The target is human Proactivator polypeptide: AYVSDVYCEVCEFLVKEVTKLIDNNKTEKEILDAFDKMCSKLPKSLSEECQEVVDTYGSSILSILLEEVSPELVCSMLHLCSGTRHHHHHH

The starting antibody Fv, numbered sequentially along each chain: VH: QVQLQQSGAELVKPGASVKLSCTPSGFTSTRYFIQWVKQRPEQGLEWIGRIFMYTLRTKYDPKFQGKATITADTSSNTAYLQLSSLTSEDTAVYYCASDLELDGLVAFLSYWGQGTTVTVSS VL: DIEMTQSPSSLGVSVGEKVTMSCKSSQNFYILYFGKYVLAWYQQKPGQSPKLLIYWASTRYSGVPDRFTGTGSGTDFTLTISSVKAEDLAVYYCQQYVIPYFTFGAGTKLELK

Predicted starting complex, target first:
């Protein structure tokens, strides 16, 4: 559904942003505190959905990435995406 | 350990507004939600909406948009539910509840207040 | 647009009987990472607040007796009480969260015969 697609796009963005912070050796607390800043990088039309995902799923996204699960799988494993996106999408 | 203390019963006239409170204790941080649930006499549970106490962001069931306003006061650590333009349909018990965060997902209501009865009578 | 359907709406039982009640969701909400369905059961005794009974479809909340068992998969879930006690007289509600909304079933009322 269209609502599902918006949450998928938000989740994929957040996974990318969290991965950057992990790669820069930020602590879990620093990453959790940075979620609002991540959402401000998105267009206003996605702001509410981003805020919902960070408030509800943020801890899960971080935990999964710290377990070294492939970033491409995180959002489908959390049921925010219906499947693995194809490479020809620029996300 | 975690407790949610709600304000007392309200008897109000149609057309008025009412503001109910919920004061949590026993949490170790502000990273939790306070949810509001309506139950009309001899009826089921209806989710109204929630507030994340850390960010103060809210979300409502569309059914309650315009009827309910959820706020919080961080200095008193108290969440509020305001109901406007009261009618007989608003006569109910209103519960606050909080999520149990399990593995980073807040999806279940593990703590419940005692409920506040609102009676709308002419 | 998620709907939760509970059946039966009420159920009369004797102490010691096994009781089964159903909750059906319009959507299958399984989270692969947790390996579980986002589904909860609540108990509300007369004059009391609801209490969490089962979460993740089958996990008993702290302090919940072993006689309460949640099972199910897909869209079909069951709460079973293996040997009913008088203190189990309540209305039982199922609940699901699918971002961003919480949804309750209409409830199953358990009464003594």
């Amino acid at each position: 559904a269209y609502v599902s697609d918006v949450y998928c796009e938000v989740c994929e963005f957040l996974v990318k942003e969290v991965t950057k912070l992990i790669d820069n050796n930020k602590t879990e607390k620093e990453i959790l505190d940075a979620f609002d800043k991540m959402c401000s990088k998105l267009p206003k039309s996605l702001s509410e959905e981003c805020q919902e995902v960070v408030d509800t799923y943020g801890s899960s996204i971080l935990s999964i990435l710290l377990e070294e699960v492939s970033p491409e799988l995180v959002c489908s494993m959390l049921h925010l995406c219906s499947g693995t996106r194809h490479h020809h999408h620029h996300h | 350990q975690v407790q949610l203390q709600q304000s007392g019963a309200e008897l109000v006239k149609p057309g008025a507004s009412v503001k109910l409170s919920c004061t949590p204790s026993g949490f170790t941080s502000t990273r939790y939600f306070i949810q509001w649930v309506k139950q009309r006499p001899e009826q089921g549970l209806e989710w109204i909406g929630r507030i994340f106490m850390y960010t103060l962001r809210t979300k409502y069931d569309p059914k309650f948009q315009g009827k309910a306003t959820i706020t919080a006061d961080t200095s008193s650590n108290t969440a509020y539910l305001q109901l406007s333009s009261l009618t007989s349909e608003d006569t109910a018990v209103y519960y606050c509840a909080s999520d149990l965060e399990l593995d980073g997902l807040v999806a279940f209501l593990s703590y419940w207040g005692q409920g506040t009865t609102v009676t709308v009578s002419s | 647009d998620i709907e939760m359907t509970q059946s039966p709406s009420s159920l009369g039982v004797s102490v010691g009987e096994k009781v089964t009640m159903s909750c059906k969701s319009s959507q299958n909400f399984y989270i692969l990472y947790f390996g579980k369905y986002v589904l909860a059961w609540y108990q509300q005794k007369p004059g009391q607040s609801p209490k969490l009974l089962i979460y993740w479809a089958s996990t008993r909340y702290s302090g919940v007796p072993d006689r309460f068992t949640g099972t199910g998969s897909g869209t079909d879930f069951t709460l079973t009480i293996s040997s009913v006690k008088a203190e189990d007289l309540a209305v039982y509600y199922c609940q699901q969260y699918v971002i961003p909304y919480f949804t309750f079933g209409a409830g199953t009322k358990l009464e003594l015969k």

All structures and binding changes described here are computed predictions, not measurements.

## Trial 1: VL Y33V

Q: VL Y33 lies against target I64, E67, M77 and L78, hydrogen bonds to E67, and pairs backbones with M77. Does VL Y33V damage the interface of the starting design, our initial reference?

A: Yes, predicted binding suffers, and the edit is dropped. Valine keeps the backbone bond and still touches target I64 and M77, but appears too short to reach E67 and L78.

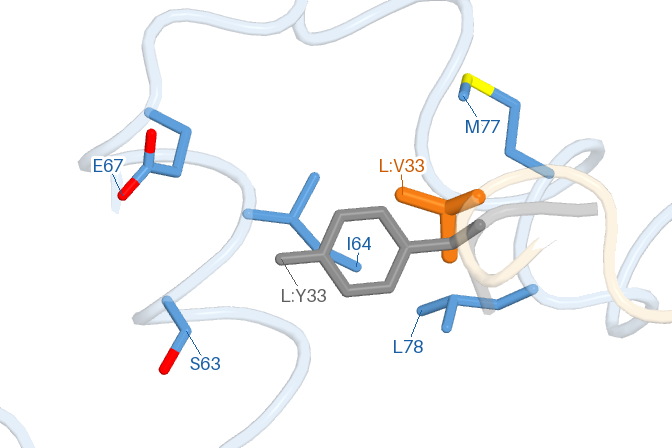
VL Y33V, with the old side chain gray, the new one orange, and target residues including I64, E67 and M77 blue. In every panel, a dashed line is a polar contact in that particular model; some don't hold up in repeat predictions, and the text doesn't count them.

## Trial 2: VL N28D/P100E

Q: VL N28 grazes target H79, and VL P100 rests on target Y7 and E52. True or false: compared with the reference, VL N28D/P100E changes binding very little?

A: True, as modelled, so the reference stays. VL D28 remains peripheral, while VL E100 hydrogen bonds to target Y7 and leaves E52. Elsewhere, VH K59 gains a salt bridge to target E52 and VH G104 loses its backbone bond to target S60. Gains and losses may cancel.

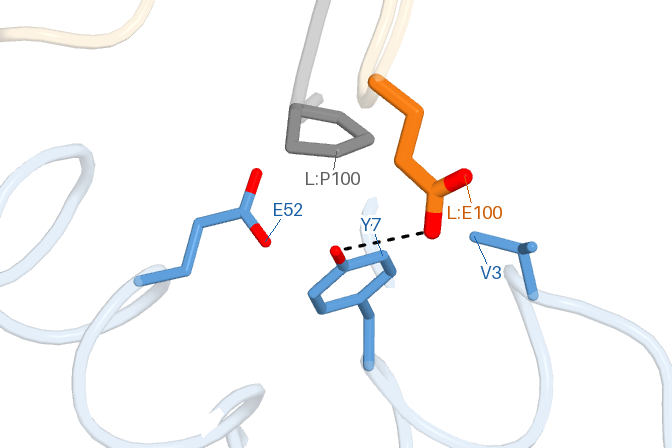
VL P100E beside target V3, Y7 and E52.

## Trial 3: VL I31V/I99L

Q: VL I31 touches target L78, and VL I99 sits among target Y7, E52, V53, Y57 and L80. What is VL I31V/I99L likely to do to binding?

A: Next to nothing, by prediction, and neither edit is kept. Valine still meets target L78, and leucine trades L80 for T56. Both side chains stay aliphatic, which probably preserves the packing.

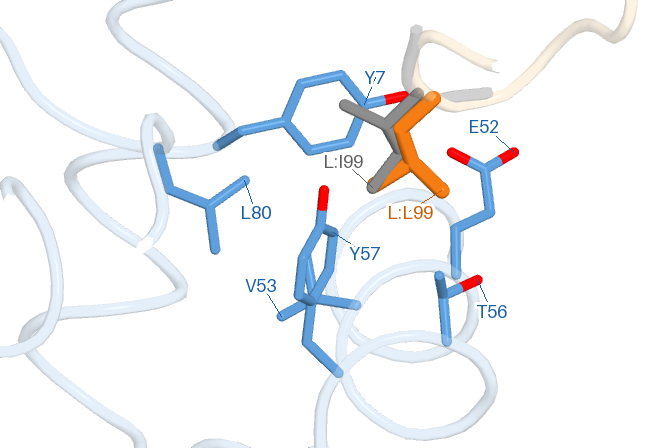
VL I99L among target Y7, V53, T56, Y57 and L80.

## Trial 4: VH E101R/D103K

Q: In CDR-H3, VH E101 only brushes target S59, and VH D103 has no lasting contact. What does VH E101R/D103K do to affinity?

A: It raises predicted affinity, and this design becomes the reference. VH K103 forms a salt bridge with target E67 and bonds through its backbone to target S60, replacing VH G104 there. VH R101 finds no steady partner. Exchanging acids for bases plausibly suits this acidic surface, though neither edit can be credited alone.

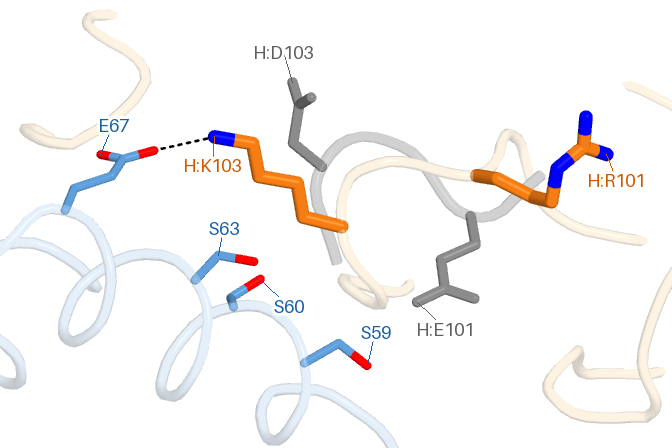
VH E101R/D103K with target S59, S60, S63 and E67.

## Trial 5: VL Y33N

Q: VL Y33, in CDR-L1, covers target I64, E67 and M77, hydrogen bonding to the latter two. Would VL Y33N bind more weakly than the reference, or more strongly?

A: Much more weakly, the prediction says, and it is discarded. Asparagine touches only target M77 and makes neither hydrogen bond, while VL I31 slips off target L78. A small amide seems unable to replace the ring's broad surface or hold the loop in place.

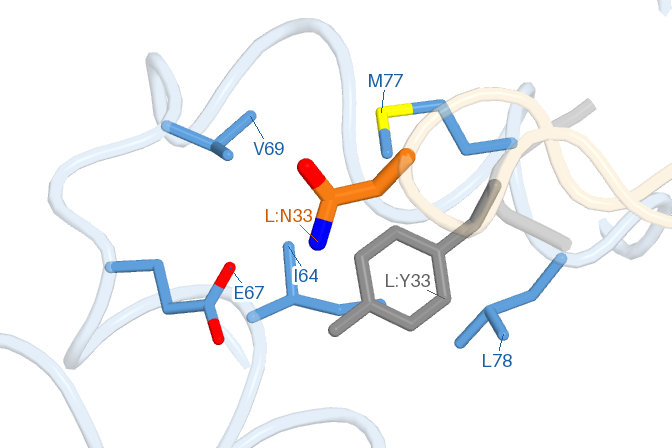
VL Y33N near target I64, E67, M77 and L78.

## Trial 6: VH R57K/VL Y33F

Q: VH R57 forms salt bridges with target D36 and D55 and leans on Q51. VL Y33 hydrogen bonds to target E67 while contacting I64 and M77. Is VH R57K/VL Y33F positive, negative or null for affinity?

A: Strongly negative in the model, so the reference stands. The complex is too uncertain for new contacts to be read. Phenylalanine lacks tyrosine's hydroxyl, and lysine spans two carboxylates less readily than arginine, so either edit could be responsible.

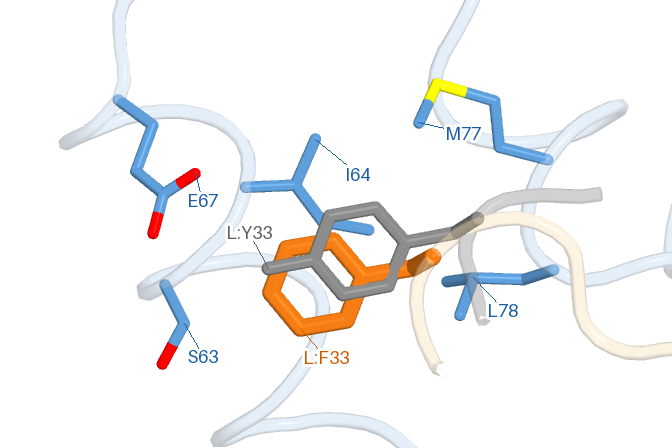
VL Y33F with target I64, E67 and M77.

## Trial 7: VH F52L/R57Y

Q: In CDR-H2, VH F52 rests against target D55, while VH R57 pairs with target D36 and D55. Does VH F52L/R57Y damage the interface?

A: Yes, predicted binding suffers badly, and both edits are dropped. Leucine still meets target D55 and tyrosine touches Q51, but the salt bridges vanish. VH Y54 and T55 also lose their hydrogen bonds to target D33 and D55, respectively. Removing a positive charge from this acidic cluster is a likely cause, although VH F52L may contribute.

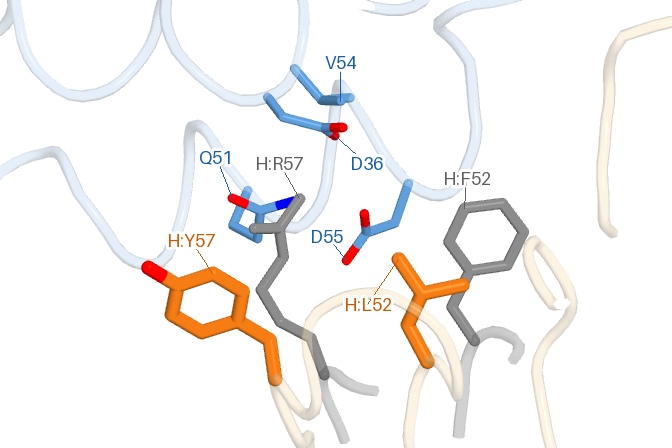
VH F52L/R57Y beside target D36, Q51 and D55.

## Trial 8: VL I31W

Q: VL I31, in CDR-L1, nestles against target L78. True or false: VL I31W leaves binding close to that of the reference?

A: False; modelled binding deteriorates, so isoleucine stays. Tryptophan reaches target Y57 and H79 as well as L78, but VH K103 loses its backbone pairing with target S60. The bulky ring may shift how the antibody sits.

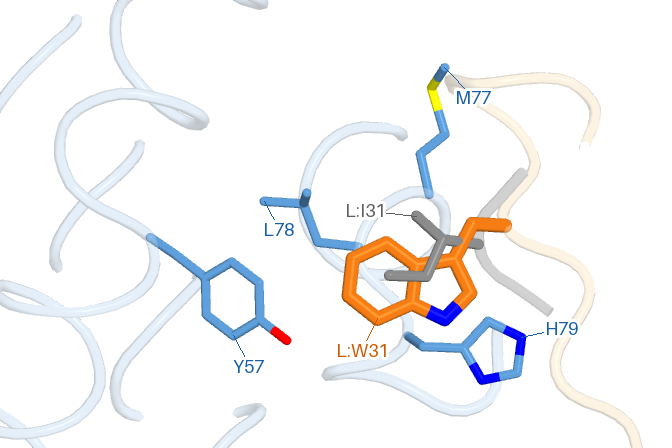
VL I31W with target Y57, L78 and H79.

## Trial 9: VH K59H

Q: In the reference, VH K59 of CDR-H2 makes a salt bridge with target E48. What is VH K59H likely to do to binding?

A: It is predicted to diminish binding and is not kept. Histidine touches and hydrogen bonds to target E52 instead, while VH K103 loses its salt bridge to target E67 and its backbone pairing with S60. A mostly neutral histidine may suit these acidic surroundings less well than lysine.

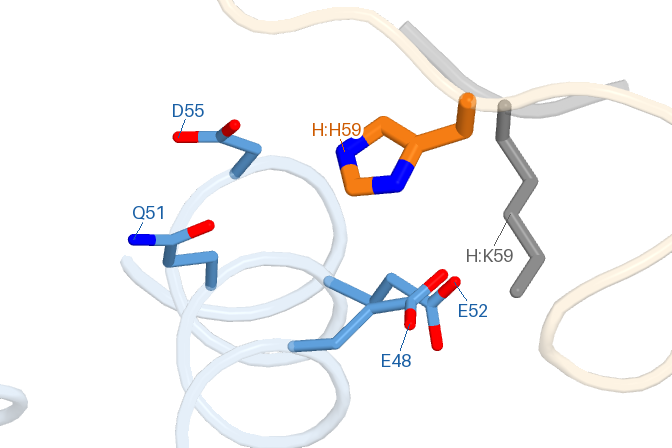
VH K59H near target E48, Q51 and E52.

## Trial 10: VH G104A/VL I99M

Q: VH G104 skims target D55, T56, Y57, S59 and S60, while VL I99 contacts target Y7, E52, V53 and Y57. What does VH G104A/VL I99M do to affinity?

A: It lowers computed affinity, and the reference is unchanged. Methionine keeps isoleucine's partners and adds target T56. Alanine grazes only target S60, and neighbouring VH K103 loses its salt bridge and backbone pairing. A disturbed CDR-H3 or methionine's flexibility could be the cost; the two cannot be separated here.

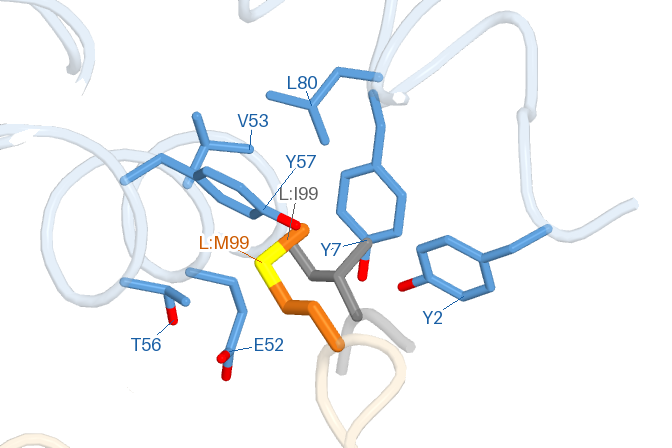
VL I99M among target Y7, E52, V53, T56 and Y57.

## Trial 11: VL I99F

Q: VL I99, in CDR-L3, fits against target Y7, E52, V53 and Y57. Would VL I99F bind more weakly than the reference, or more strongly?

A: Probably neither; predicted binding is roughly equal, and isoleucine remains. The ring adds target T56 and L80, while target E52 switches its salt bridge from VH R50 to VH K59. This patch seems to accept a larger hydrophobic group without rewarding it.

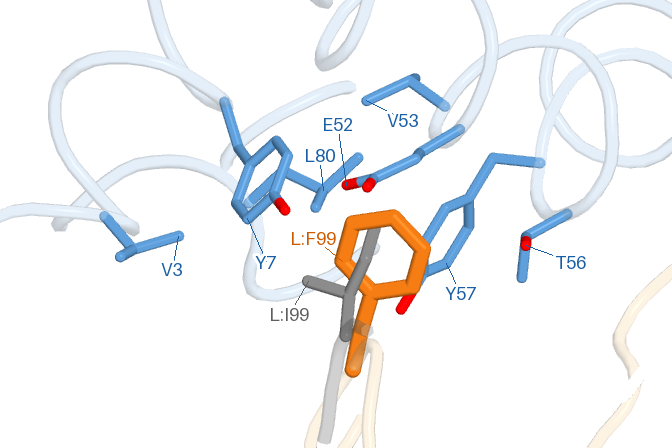
VL I99F with target Y7, V53, T56, Y57 and L80.

## Trial 12: VH R50S/G104Y

Q: VH R50 forms a salt bridge with target E52, and VH G104 lies lightly along the target between D55 and S60. Does VH R50S/G104Y rate as positive, negative or null for affinity?

A: Null, by prediction, and it is not carried forward. Serine makes no steady contact, but VH K59 takes over target E52, perhaps compensating. Tyrosine only brushes target S60. VH K103 again loses its salt bridge and backbone pairing, so those losses alone do not reliably explain weaker predicted binding.

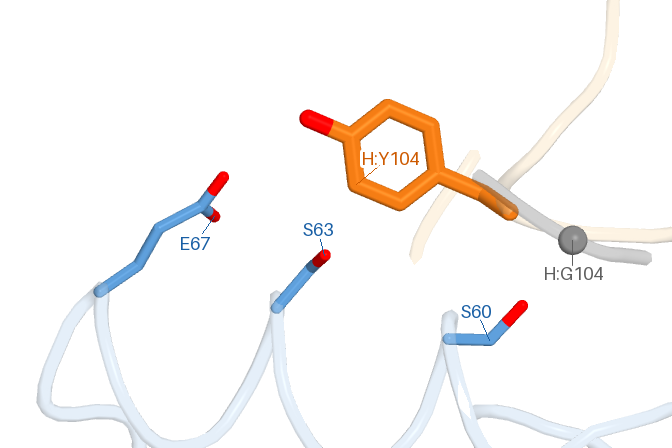
VH G104Y near target S60, S63 and E67, with the old binder laid onto the new pose.

## Trial 13: VL Y97F

Q: VL Y97, in CDR-L3, makes only glancing contact with target E52, T56 and Y57. Does VL Y97F harm the interface?

A: No, it is expected to benefit binding, and it joins VH E101R/D103K in the reference. Phenylalanine settles onto target T56, and VH K59 comes to rest against target E52. Removing the hydroxyl may let the ring sit closer without burying an unpaired polar group.

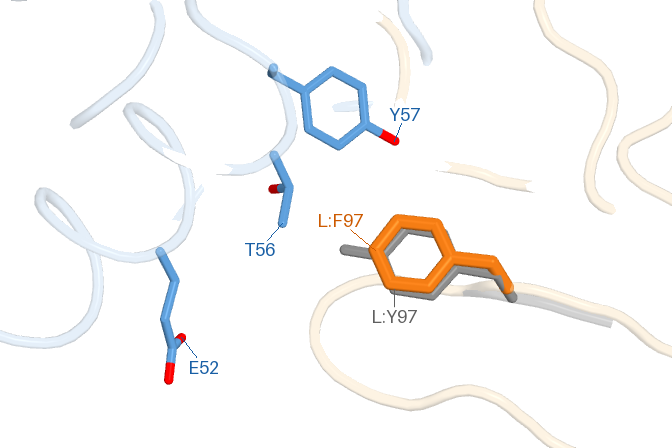
VL Y97F beside target E52, T56 and Y57.

## Trial 14: VL I31F

Q: VL I31 still contacts target L78. True or false: compared with the new reference, VL I31F changes binding very little?

A: False; predicted binding worsens, and the edit is dropped. Phenylalanine keeps target L78 and adds Y57, but VL Y30 loses its backbone hydrogen bond to target H79. As with tryptophan, an aromatic ring here seems to gain contact at the expense of backbone fit.

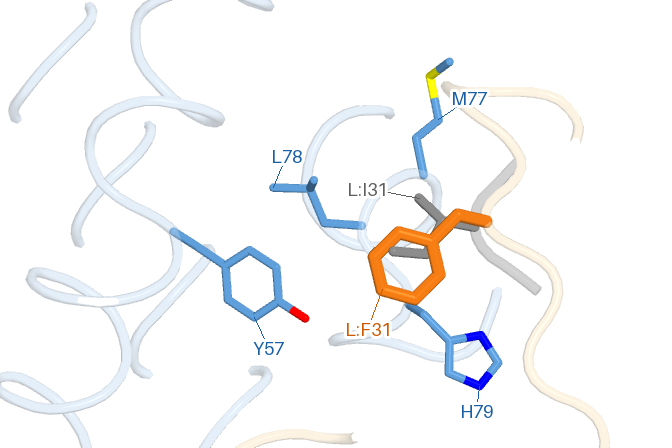
VL I31F near target Y57, L78 and H79.

## Trial 15: VL Y33M

Q: VL Y33 retains its packing against target I64, E67 and M77 and its hydrogen bonds to E67 and M77. What is VL Y33M likely to do to binding?

A: Diminish it sharply, according to the model, so tyrosine stays. Methionine touches target I64 and M77 but loses both hydrogen bonds, suggesting that hydrophobic bulk is not enough. Valine's smaller penalty may reflect its keeping the backbone bond, which methionine and asparagine lose.

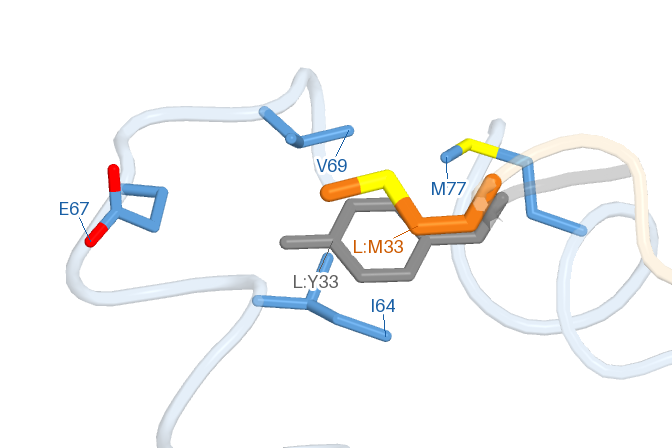
VL Y33M with target I64, E67, V69 and M77.

## Trial 16: VH K59N/VL I99R

Q: VH K59 now leans on target E52, and VL I99 on target Y7, E52, V53 and Y57. What does VH K59N/VL I99R do to affinity?

A: It greatly lowers predicted affinity, and neither edit is kept. Asparagine has no stable partner. Arginine leaves target E52 and V53, touching Y7, Y57 and L80 and bonding to the H79 backbone. Placing a charge in this largely hydrophobic patch is probably costly, though losing the lysine may also matter.

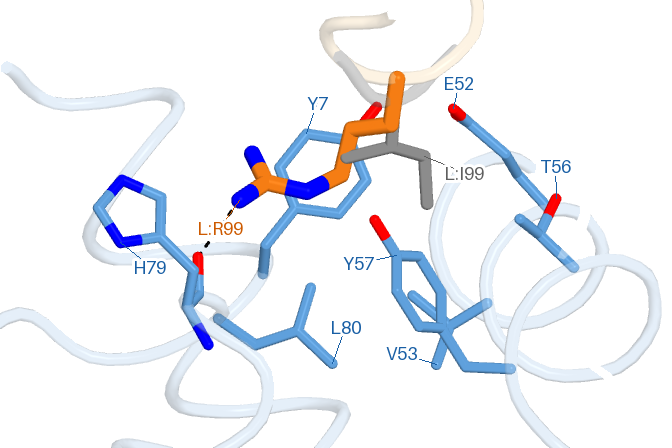
VL I99R among target Y7, V53, Y57, H79 and L80.

## Trial 17: VH R31I/V106H

Q: VH R31, in CDR-H1, touches target L32 and forms a salt bridge with D33. VH V106, in CDR-H3, sits on target T56. Would VH R31I/V106H bind more weakly than the reference, or more strongly?

A: Far more weakly, as computed, so the reference holds. Isoleucine makes no lasting contact, histidine merely grazes target D55 and T56, and VH F33 comes off T56. The lost salt bridge and the looser packing may both contribute.

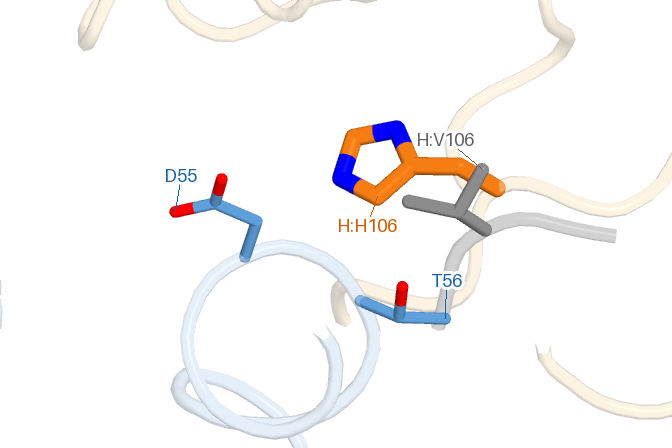
VH V106H beside target D55 and T56.

## The resulting design

The best design carries VH E101R/D103K and VL Y97F. It is predicted to bind better than the start, with moderate confidence in its modelled interface.

Its sequence: VH: QVQLQQSGAELVKPGASVKLSCTPSGFTSTRYFIQWVKQRPEQGLEWIGRIFMYTLRTKYDPKFQGKATITADTSSNTAYLQLSSLTSEDTAVYYCASDLRLKGLVAFLSYWGQGTTVTVSS VL: DIEMTQSPSSLGVSVGEKVTMSCKSSQNFYILYFGKYVLAWYQQKPGQSPKLLIYWASTRYSGVPDRFTGTGSGTDFTLTISSVKAEDLAVYYCQQFVIPYFTFGAGTKLELK

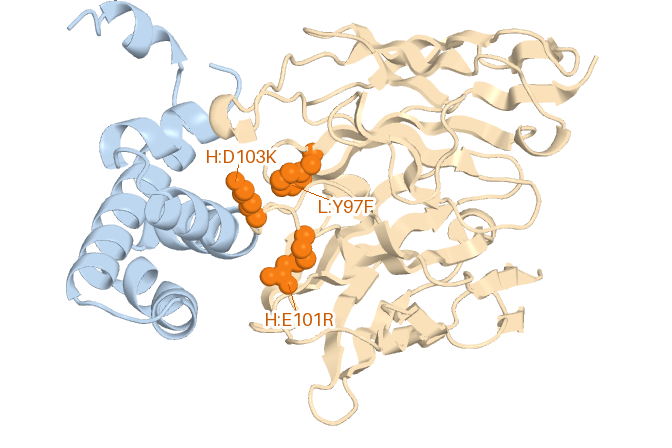
The whole final complex, with the target pale blue, the binder pale orange, and the side chains changed from the start as orange spheres.

## What this target wants

The predictions favor positive charge facing the target's acids: VH R57 at target D36 and D55, VH R31 at target D33, VH K59 near target E48 and E52, and VH K103 at target E67. Except for VH K59, this evidence comes from paired edits. VH R50 appears dispensable when VH K59 takes its partner.

They strongly favor tyrosine at VL 33, which combines packing on target I64 and M77, a hydrogen bond to E67 and backbone pairing with M77. Nonpolar side chains suit the neighbouring surface: a compact aliphatic residue at VL 31 against target L78, phenylalanine at VL 97 and probably valine at VH 106 against target T56, and isoleucine, leucine or phenylalanine at VL 99 against target Y7, V53 and Y57.

The predictions argue against replacing VL Y33 or putting an aromatic ring at VL 31. Less directly, they discourage a charge at VL 99 and the loss of positive charge at VH 31, 57 or 59. Extra contacts alone do not ensure better predicted binding, particularly when existing backbone hydrogen bonds give way.